Researcher: The target is a DUF1579 domain-containing protein from Alphaproteobacteria: MPMRCTRVFRSFGKGWIELDARWEMGGRGEYREIAMFGPMPDGTLGFRSFTNDGKRSEGRLADGTDIHPEAIAFEAEMPAGVARVIYWPLEGETGFNFAVESRTKKGWNRFMRLEFLPDADRS

The starting binder is a nanobody: QVQLVESGGGLVQAGGSLRLSCAASGFTFPPFQMAWFRRAPGKEREFVAAINLGDGNTFYTDSVKGRFTISRDHAKNTVSLQMNSLRPEDTAVYYCAASLGWAGLHILDYYWGQGTRVTVSA

The two are predicted to dock like this:
Amino acid sequence: MPMRCTRVFRSFGKGWIELDARWEMGGRGEYREIAMFGPMPDGTLGFRSFTNDGKRSEGRLADGTDIHPEAIAFEAEMPAGVARVIYWPLEGETGFNFAVESRTKKGWNRFMRLEFLPDADRS
Amino acid sequence: QVQLVESGGGLVQAGGSLRLSCAASGFTFPPFQMAWFRRAPGKEREFVAAINLGDGNTFYTDSVKGRFTISRDHAKNTVSLQMNSLRPEDTAVYYCAASLGWAGLHILDYYWGQGTRVTVSA
């Protein structure tokens, strides 16, 4: 049975954007991540996130143009090394691609790739 | 108690095949992703292959594409790695891994098995 995944971005004011990301886990409830994107204390753009199982992450805006000229990427230090999330436009339709990758000596390994389309039922 | 138990490692000649298996137990909810990593002597652990348990999508490092296949068996609660056309450079300890999180970067927070040794002779 397909798993539903949604990502909702909204302005939080003063240069901040909130992400509410949800995964429906096949009758076992909902996995949830809240992230805030904006100016980090060191003056760079980045994010901090928290999950409903107590995990935390943070990352900084980074170059994603190896994927797409309009890509938006954030890099983070994870226990297994440097990782990134990347968003870039879908070709020919409204919505975006999303990927998670980890750095290697030759580039990146991809661990997730999803397409997010506009949700006609947002409630 | 979370447990990942690998099996199927051994000695094989170049050009041969092996099938690794990983039995997972003790998880409160299913992991988002299961994966295989490997560590050759004197090297860092490197990604080999992953499968997302929700949608079945698979991911491979470039050096194994076309030769290795990751798959799952829901009935046996196992994930397998079929390794074909093996080369001496595939020699390593292979580790099963299961993601602890479901969101974004947290799919890369893995719980690790103990590993199974694969040796590919020339």

Modeller: All the structures and binding outcomes here are computed predictions, and none is a measurement.

Researcher: Numbering sequentially along each chain, does the nanobody bind the target better with N52D+W102S?

Modeller: No, predicted binding is about the same, so the starting design remains the parent, the best design so far. It has no reliable pose to compare contacts with. In the variant, Asp52 in CDR2 grazes the target's Phe111 and Met112, while Ser102 in CDR3 rests against the target's Trp23 and hydrogen-bonds through its backbone to Arg7.

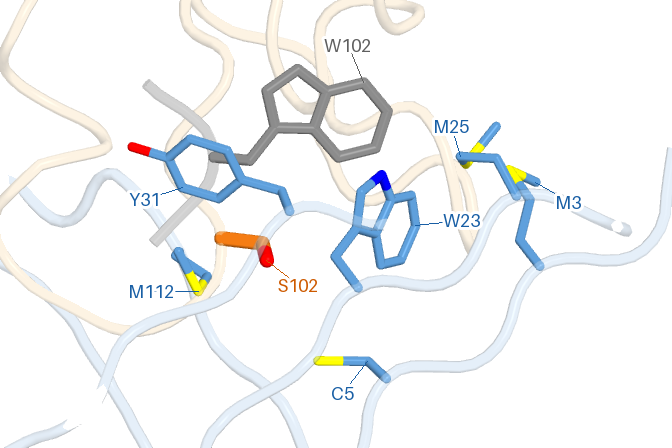
W102S, with the old side chain gray, the new one orange, and target residues including Trp23, Met25 and Tyr31 blue. In every panel, a dashed line is a polar contact in that particular model; the text follows the consensus of the predictions, so the two can differ.

Researcher: Is the N57H+L108V variant's binding stronger or weaker?

Modeller: Weaker, by prediction, and the parent stays. Histidine puts a ring into CDR2, and valine shortens a hydrophobic side chain in CDR3. Neither design settles convincingly on the target, so contacts cannot explain the drop.

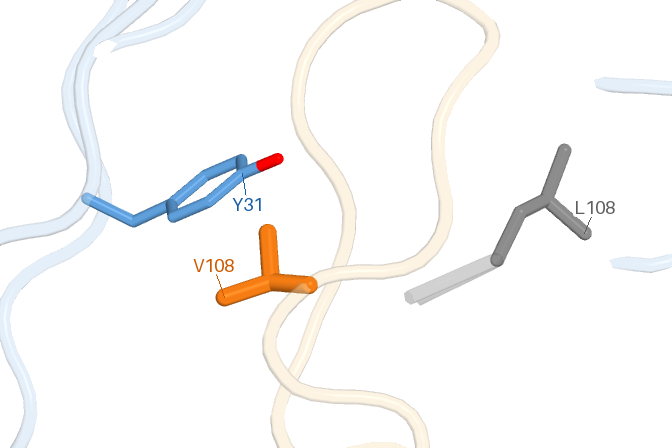
L108V and the target's Tyr31, with the old binder overlaid on the new pose.

Researcher: Would G54A+L105D make the nanobody worse at binding or better?

Modeller: Worse, the model says, so neither is kept. Alanine restricts the CDR2 backbone, and aspartate replaces a hydrophobic CDR3 side chain with a charge. Either could matter, but the placement is too uncertain to tell.

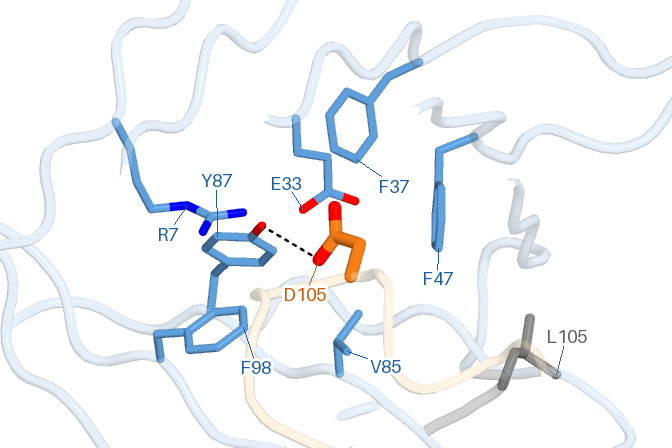
L105D among target residues including Glu33, Phe47 and Val85, with the old binder overlaid on the new pose.

Researcher: Is L105V+L108V deleterious to binding?

Modeller: Yes, it is predicted to be deleterious, and the parent is unchanged. Both CDR3 leucines become shorter and branch closer to the backbone. Lost hydrophobic reach is a possible reason, though there is no dependable pose to support it.

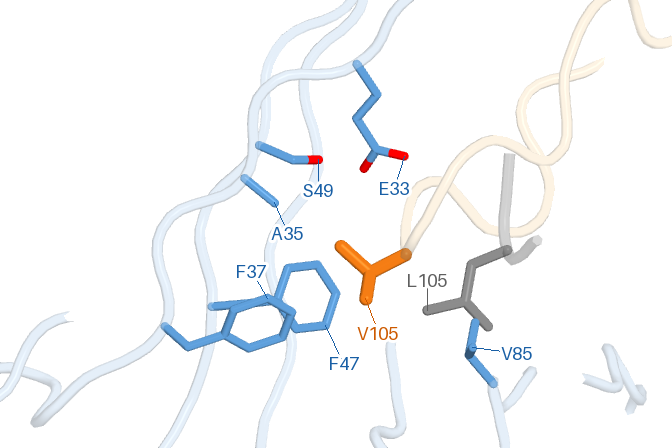
L105V among target residues including Phe37, Phe47 and Val85, with the old binder overlaid on the new pose.

Researcher: Up, down or flat: binding after D55Y?

Modeller: Flat, as modelled, so the starting design stays. This CDR2 position trades a negative charge for an aromatic ring, but Tyr55 finds no consistent partner on the target, which may be why it matters so little.

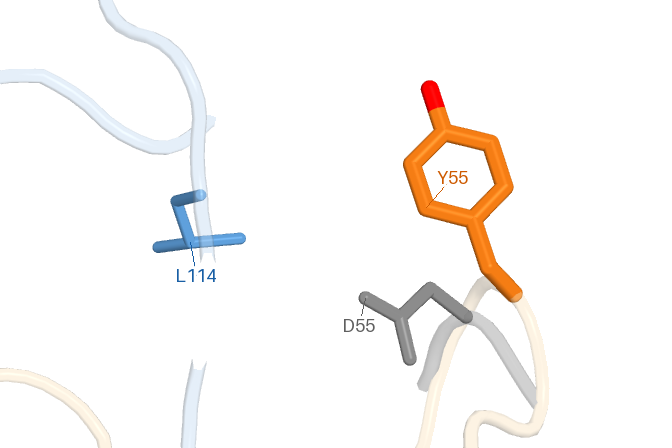
D55Y, shown with the target's Leu114.

Researcher: How does N57D+L105D change binding?

Modeller: It erodes predicted binding and is set aside. CDR2 and CDR3 each gain a carboxylate, which is costly to bury without a partner. With neither design reliably placed, I cannot say whether that happens here.

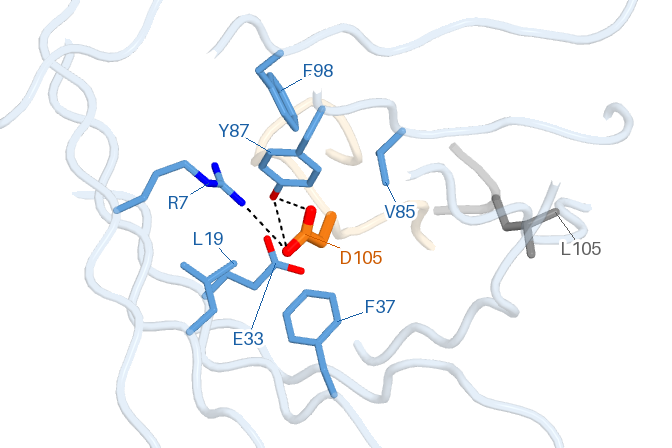
L105D among target residues including Arg7, Glu33 and Val85, with the old binder overlaid on the new pose.

Researcher: Does the nanobody bind better with L100D?

Modeller: Yes, it is predicted to bind better, and this variant becomes the parent. Where the starting design has no settled pose, Asp100 in CDR3 now forms a salt bridge with the target's Lys55. The substitution is made alone, so the gain belongs to it, and the charge pair plausibly helps hold the loop in place.

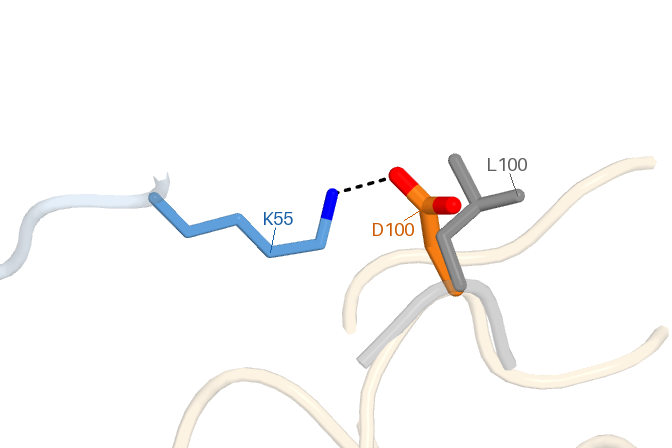
L100D, shown with the target's Lys55.

Researcher: Which word fits the D100E variant's binding, stronger or weaker?

Modeller: Weaker, by a large predicted margin, so Asp100 stays. The parent has its salt bridge to the target's Lys55, whereas the variant has no trustworthy pose. Glutamate keeps the charge but adds a methylene group, which suggests that the carboxylate's exact position matters.

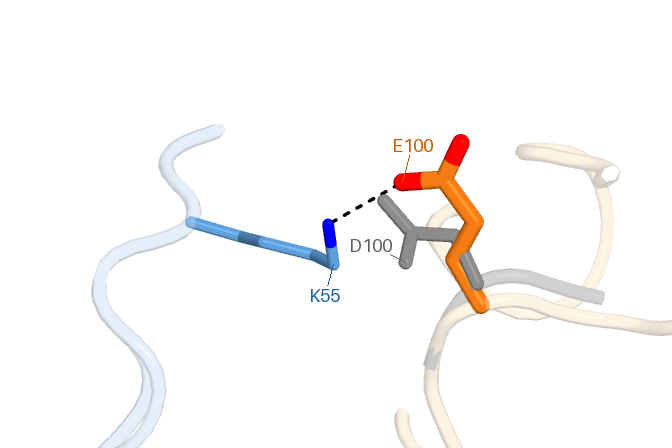
D100E, shown with the target's Lys55.

Researcher: Would A103F+L108Y make binding worse or better?

Modeller: Far worse in the prediction, and both are dropped. In the parent's CDR3, Ala103 sits against the target's Tyr31 and Glu33, and Leu108 against its Val100 and Phe111. The variant cannot be placed reliably. A ring at 103 may crowd the site, or the tyrosine hydroxyl may suit a nonpolar patch poorly, but their effects are not separated.

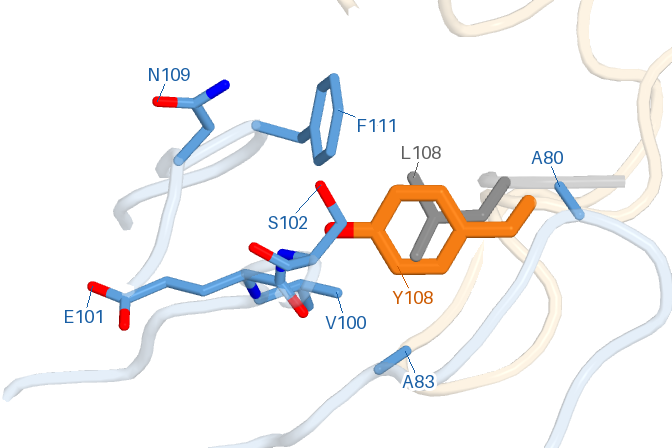
L108Y among target residues including Ala83, Val100 and Phe111.

Researcher: Is G101A+L108F deleterious to binding?

Modeller: No, it is predicted to be advantageous and becomes the parent. In CDR3, Ala101 packs against the target's Tyr31 and Lys55, which glycine only brushes. Phe108 keeps leucine's contacts with the target's Val100 and Phe111 and also reaches Met78, Ala83, Glu101 and Ser102.

Elsewhere, the binder's Phe29 and Phe37 meet the target's Tyr31 and Ala80, respectively. The binder's Gln33 trades a hydrogen bond to the target's Phe111 backbone for packing, while its Phe32 and Phe47 leave the target's Met3 and Asn109. The new ring may fill a largely hydrophobic patch better, though neither substitution can take sole credit.

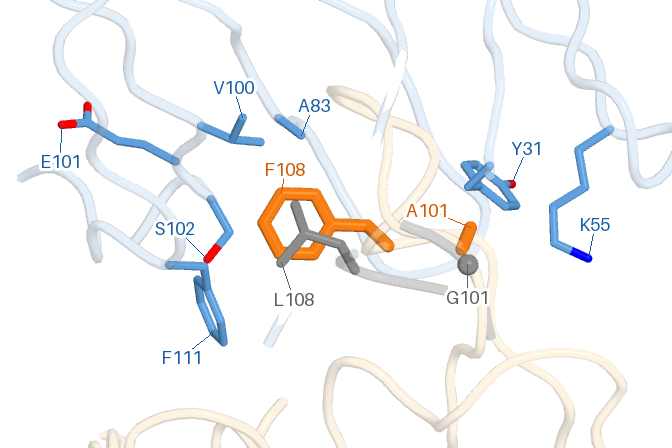
G101A+L108F among target residues including Tyr31, Lys55, Val100 and Phe111.

Researcher: Is binding up, down or flat after F108W?

Modeller: Down, steeply, in the model, so Phe108 stays. Tryptophan leaves the target's Val100 and Phe111 and lies against its Phe47, Phe74, Ala76, Met78 and Val85. The pose shifts: the binder's Leu105 picks up the target's Glu33, Ser49 and Ser57, but the binder's Phe59 loses the target's Asn109 and Arg110, and Ala103 loses the target's Trp23. The indole is probably too large for the space phenylalanine occupies.

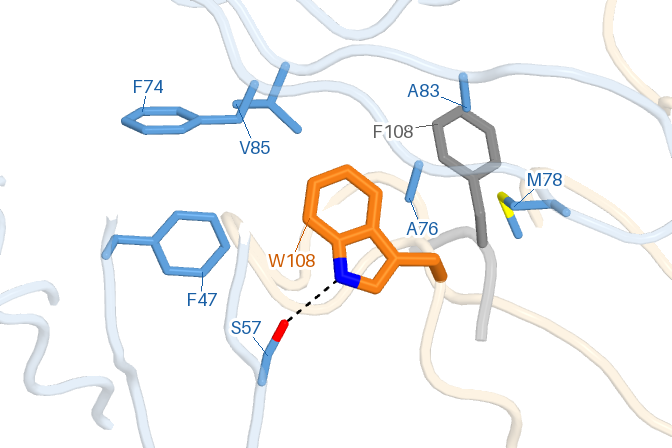
F108W among target residues including Phe47, Phe74, Met78 and Val85.

Researcher: Briefly, what does A101G+L105P do to binding?

Modeller: It boosts predicted binding, and both substitutions are carried forward. Position 101 returns to glycine and again only skims the target's Tyr31 and Lys55. Leu105 lies against the target's Phe47, Ala83, Arg84 and Val85, whereas Pro105 keeps Phe47 and meets Ala76 and Met78.

The binder also gains a hydrogen bond from its Phe27 backbone to the target's Arg28, and a salt bridge from its Asp62 to the target's Lys106. Its Pro30 replaces Phe29 against the target's Met25, while its Ala103 and Phe108 lose the target's Trp23 and Met78, respectively. Proline may stiffen CDR3 in a suitable shape, but its effect is not isolated from glycine's.

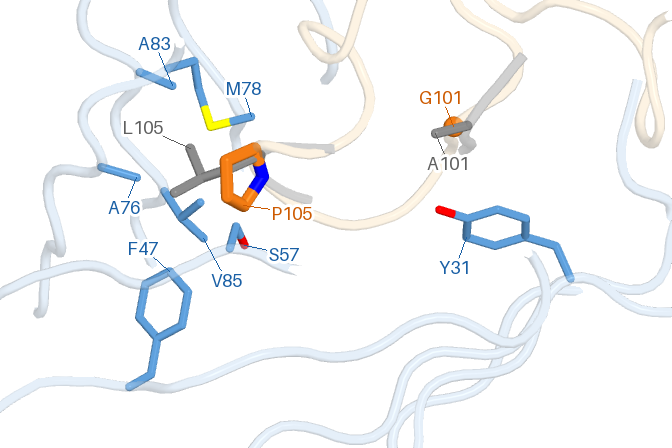
A101G+L105P among target residues including Tyr31, Phe47, Ala76 and Met78.

Researcher: Does T28D+F32W make the nanobody bind better?

Modeller: No, predicted binding is far worse, and the parent stands. In its CDR1, the Thr28 backbone hydrogen-bonds to the target's Arg28, and Phe32 rests on the target's Phe111 and Met112. The variant has no clear placement. Tryptophan may overfill that spot, or aspartate may disturb the loop despite the nearby arginine.

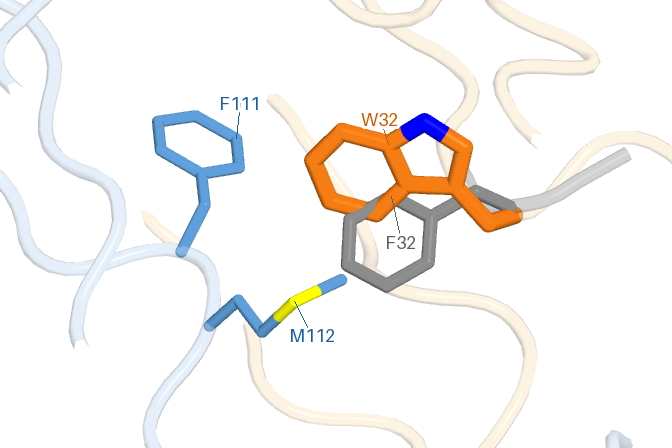
F32W with the target's Phe111 and Met112, the variant overlaid on the parent's pose.

Researcher: Stronger or weaker binding for the F27L+A103Y variant?

Modeller: Much weaker, as computed, so neither substitution is kept. The parent's Phe27 reaches the target's Arg28 through a backbone hydrogen bond, and its Ala103 tucks against the target's Tyr31 and Glu33. The variant finds no convincing pose. Leucine could make the same backbone bond, though it may support CDR1 differently. Crowding at 103 would fit both this result and the earlier one with phenylalanine, but each ring arrives with another substitution.

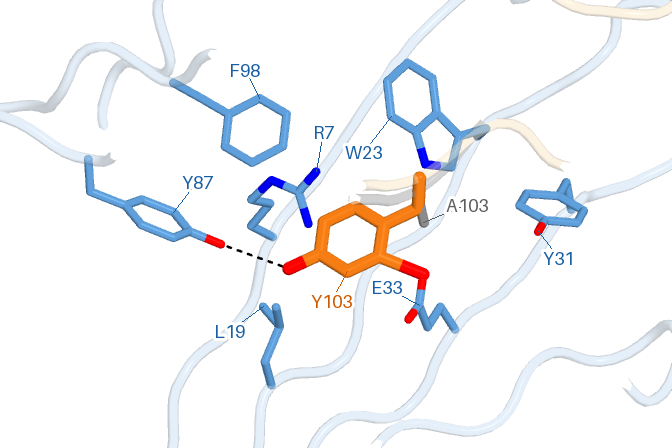
A103Y among target residues including Trp23, Tyr31 and Glu33.

Researcher: Would A50Y make the nanobody worse at binding or better?

Modeller: Far worse by prediction, so alanine stays. Ala50 in CDR2 touches the target's Phe111, which the binder's Phe32, Phe59 and Phe108 also surround. With tyrosine the pose becomes uncertain, probably because that cluster has no room for another ring.

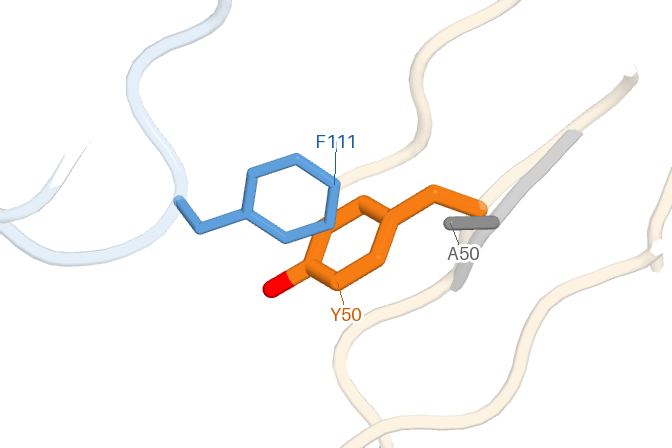
A50Y with the target's Phe111, the variant overlaid on the parent's pose.

Researcher: Is W102V+A103F deleterious to binding?

Modeller: Yes, severely so in the model, and the parent is retained. Its Trp102 lies against the target's Pro2, Trp23, Met25 and Tyr31, with a backbone hydrogen bond to that tyrosine, which Ala103 also touches. The variant has no dependable contacts to compare. Valine is unlikely to cover the same surface as tryptophan, and a ring at 103 may again be too bulky. Either or both could cause the loss.

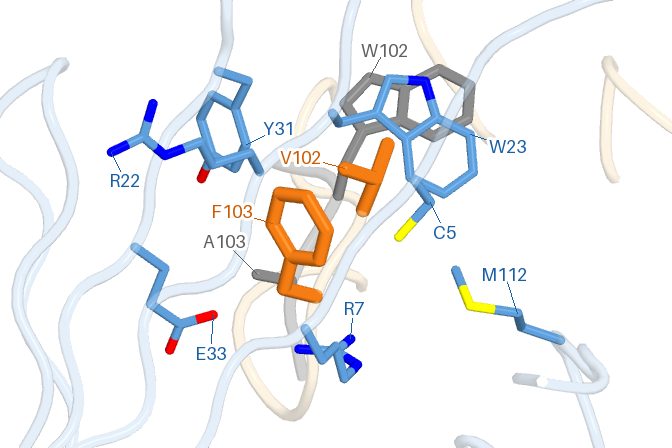
W102V+A103F among target residues including Trp23, Tyr31, Glu33 and Met112.

Researcher: Up, down or flat after P105L+H106P?

Modeller: Predicted binding is sharply down, so both are dropped. The parent's Pro105 rests on the target's Phe47, Ala76 and Met78. Beside it, His106 hydrogen-bonds to the target's Ser49 and Ser57 and lies along Thr51, Lys55 and Arg56. The variant's placement is unresolved. Proline at 106 cannot make histidine's side-chain hydrogen bonds, and earlier parents settle on the target with Leu105, so H106P is the likelier cause, although no variant isolates it.

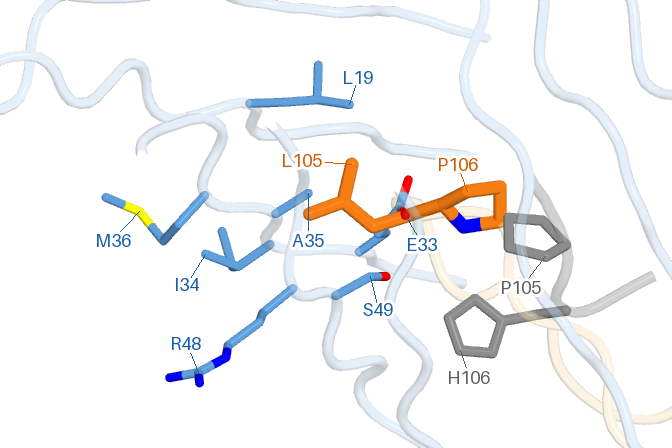
P105L+H106P among target residues including Glu33, Arg48 and Ser49, the variant overlaid on the parent's pose.

Researcher: How does F32N+F59V change binding?

Modeller: It greatly erodes predicted binding, and the parent stays. Phe32 covers the target's Phe111 and Met112, whereas Asn32 only grazes Phe111. Phe59 in CDR2 spans the target's Asn109, Arg110 and Phe111, but Val59 has no lasting contact.

The pose shifts, bringing the binder's Phe29 and Trp102 onto the target's Met25 and Met112, respectively. The binder's Asp62 loses its salt bridge to the target's Lys106, and His106 loses the target's Ser49 and Arg56. Removing both rings probably opens up the enclosure around the target's Phe111, though their shares of the loss are unknown.

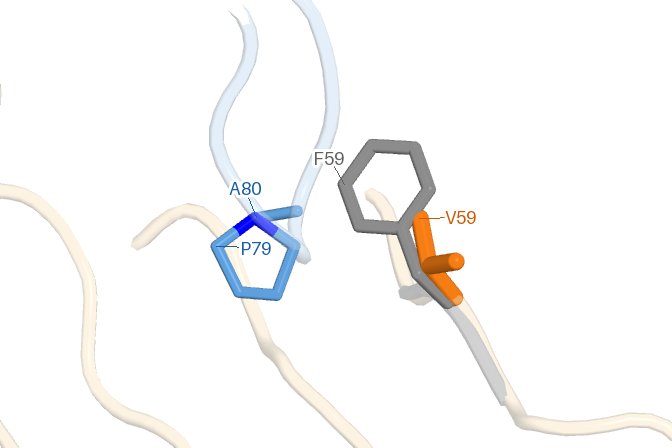
F59V and the target's Pro79 and Ala80, with the old binder overlaid on the new pose.

Researcher: Which design ranks highest overall?

Modeller: The one carrying L100D+L105P+L108F, with position 101 back at its original glycine. It is predicted to bind far better than the starting design, and its interface is modelled with confidence. Its sequence is: QVQLVESGGGLVQAGGSLRLSCAASGFTFPPFQMAWFRRAPGKEREFVAAINLGDGNTFYTDSVKGRFTISRDHAKNTVSLQMNSLRPEDTAVYYCAASDGWAGPHIFDYYWGQGTRVTVSA

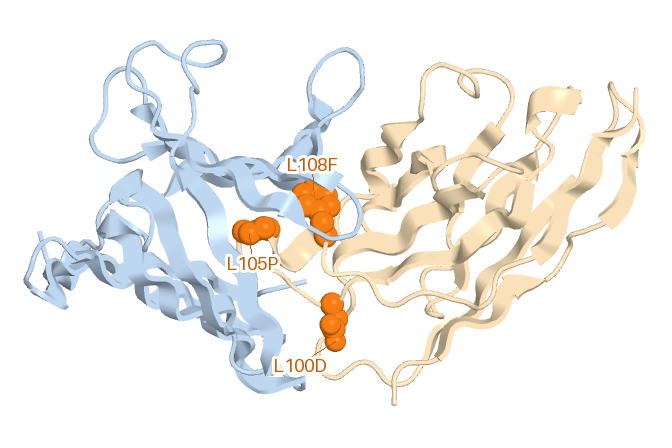
The whole final complex, with the target pale blue, the binder pale orange, and the side chains that differ from the start as orange spheres.

Researcher: What does this target want from a binder?

Modeller: The predictions favor a CDR3 that fits closely against the target's strands. Position 100 does best with aspartate, a short acid paired with the target's Lys55. Proline at 105 suits the target's Phe47, Ala76 and Met78, and phenylalanine at 108 suits the patch around its Val100 and Phe111, though each enters alongside a change at 101. The binder's Trp102 supplies a broad aromatic face, and its His106 supplies hydrogen bonds to target serines.

Outside CDR3, they favor enclosing the target's Phe111 with phenylalanines at binder positions 32 and 59 and a small side chain at 50. Backbone hydrogen bonds from CDR1 to the target's Arg28, and the framework salt bridge to its Lys106, add polar contacts.

The clearest things to avoid, on predicted binding, are glutamate at 100, tryptophan at 108 and tyrosine at 50, each very costly alone. Paired variants also argue, less directly, against rings at 103, aspartate at 105, proline at 106, valine or tyrosine at 108, and replacing the phenylalanines at 32 and 59. Side-chain size appears to matter here even when the charge or hydrophobic character is suitable.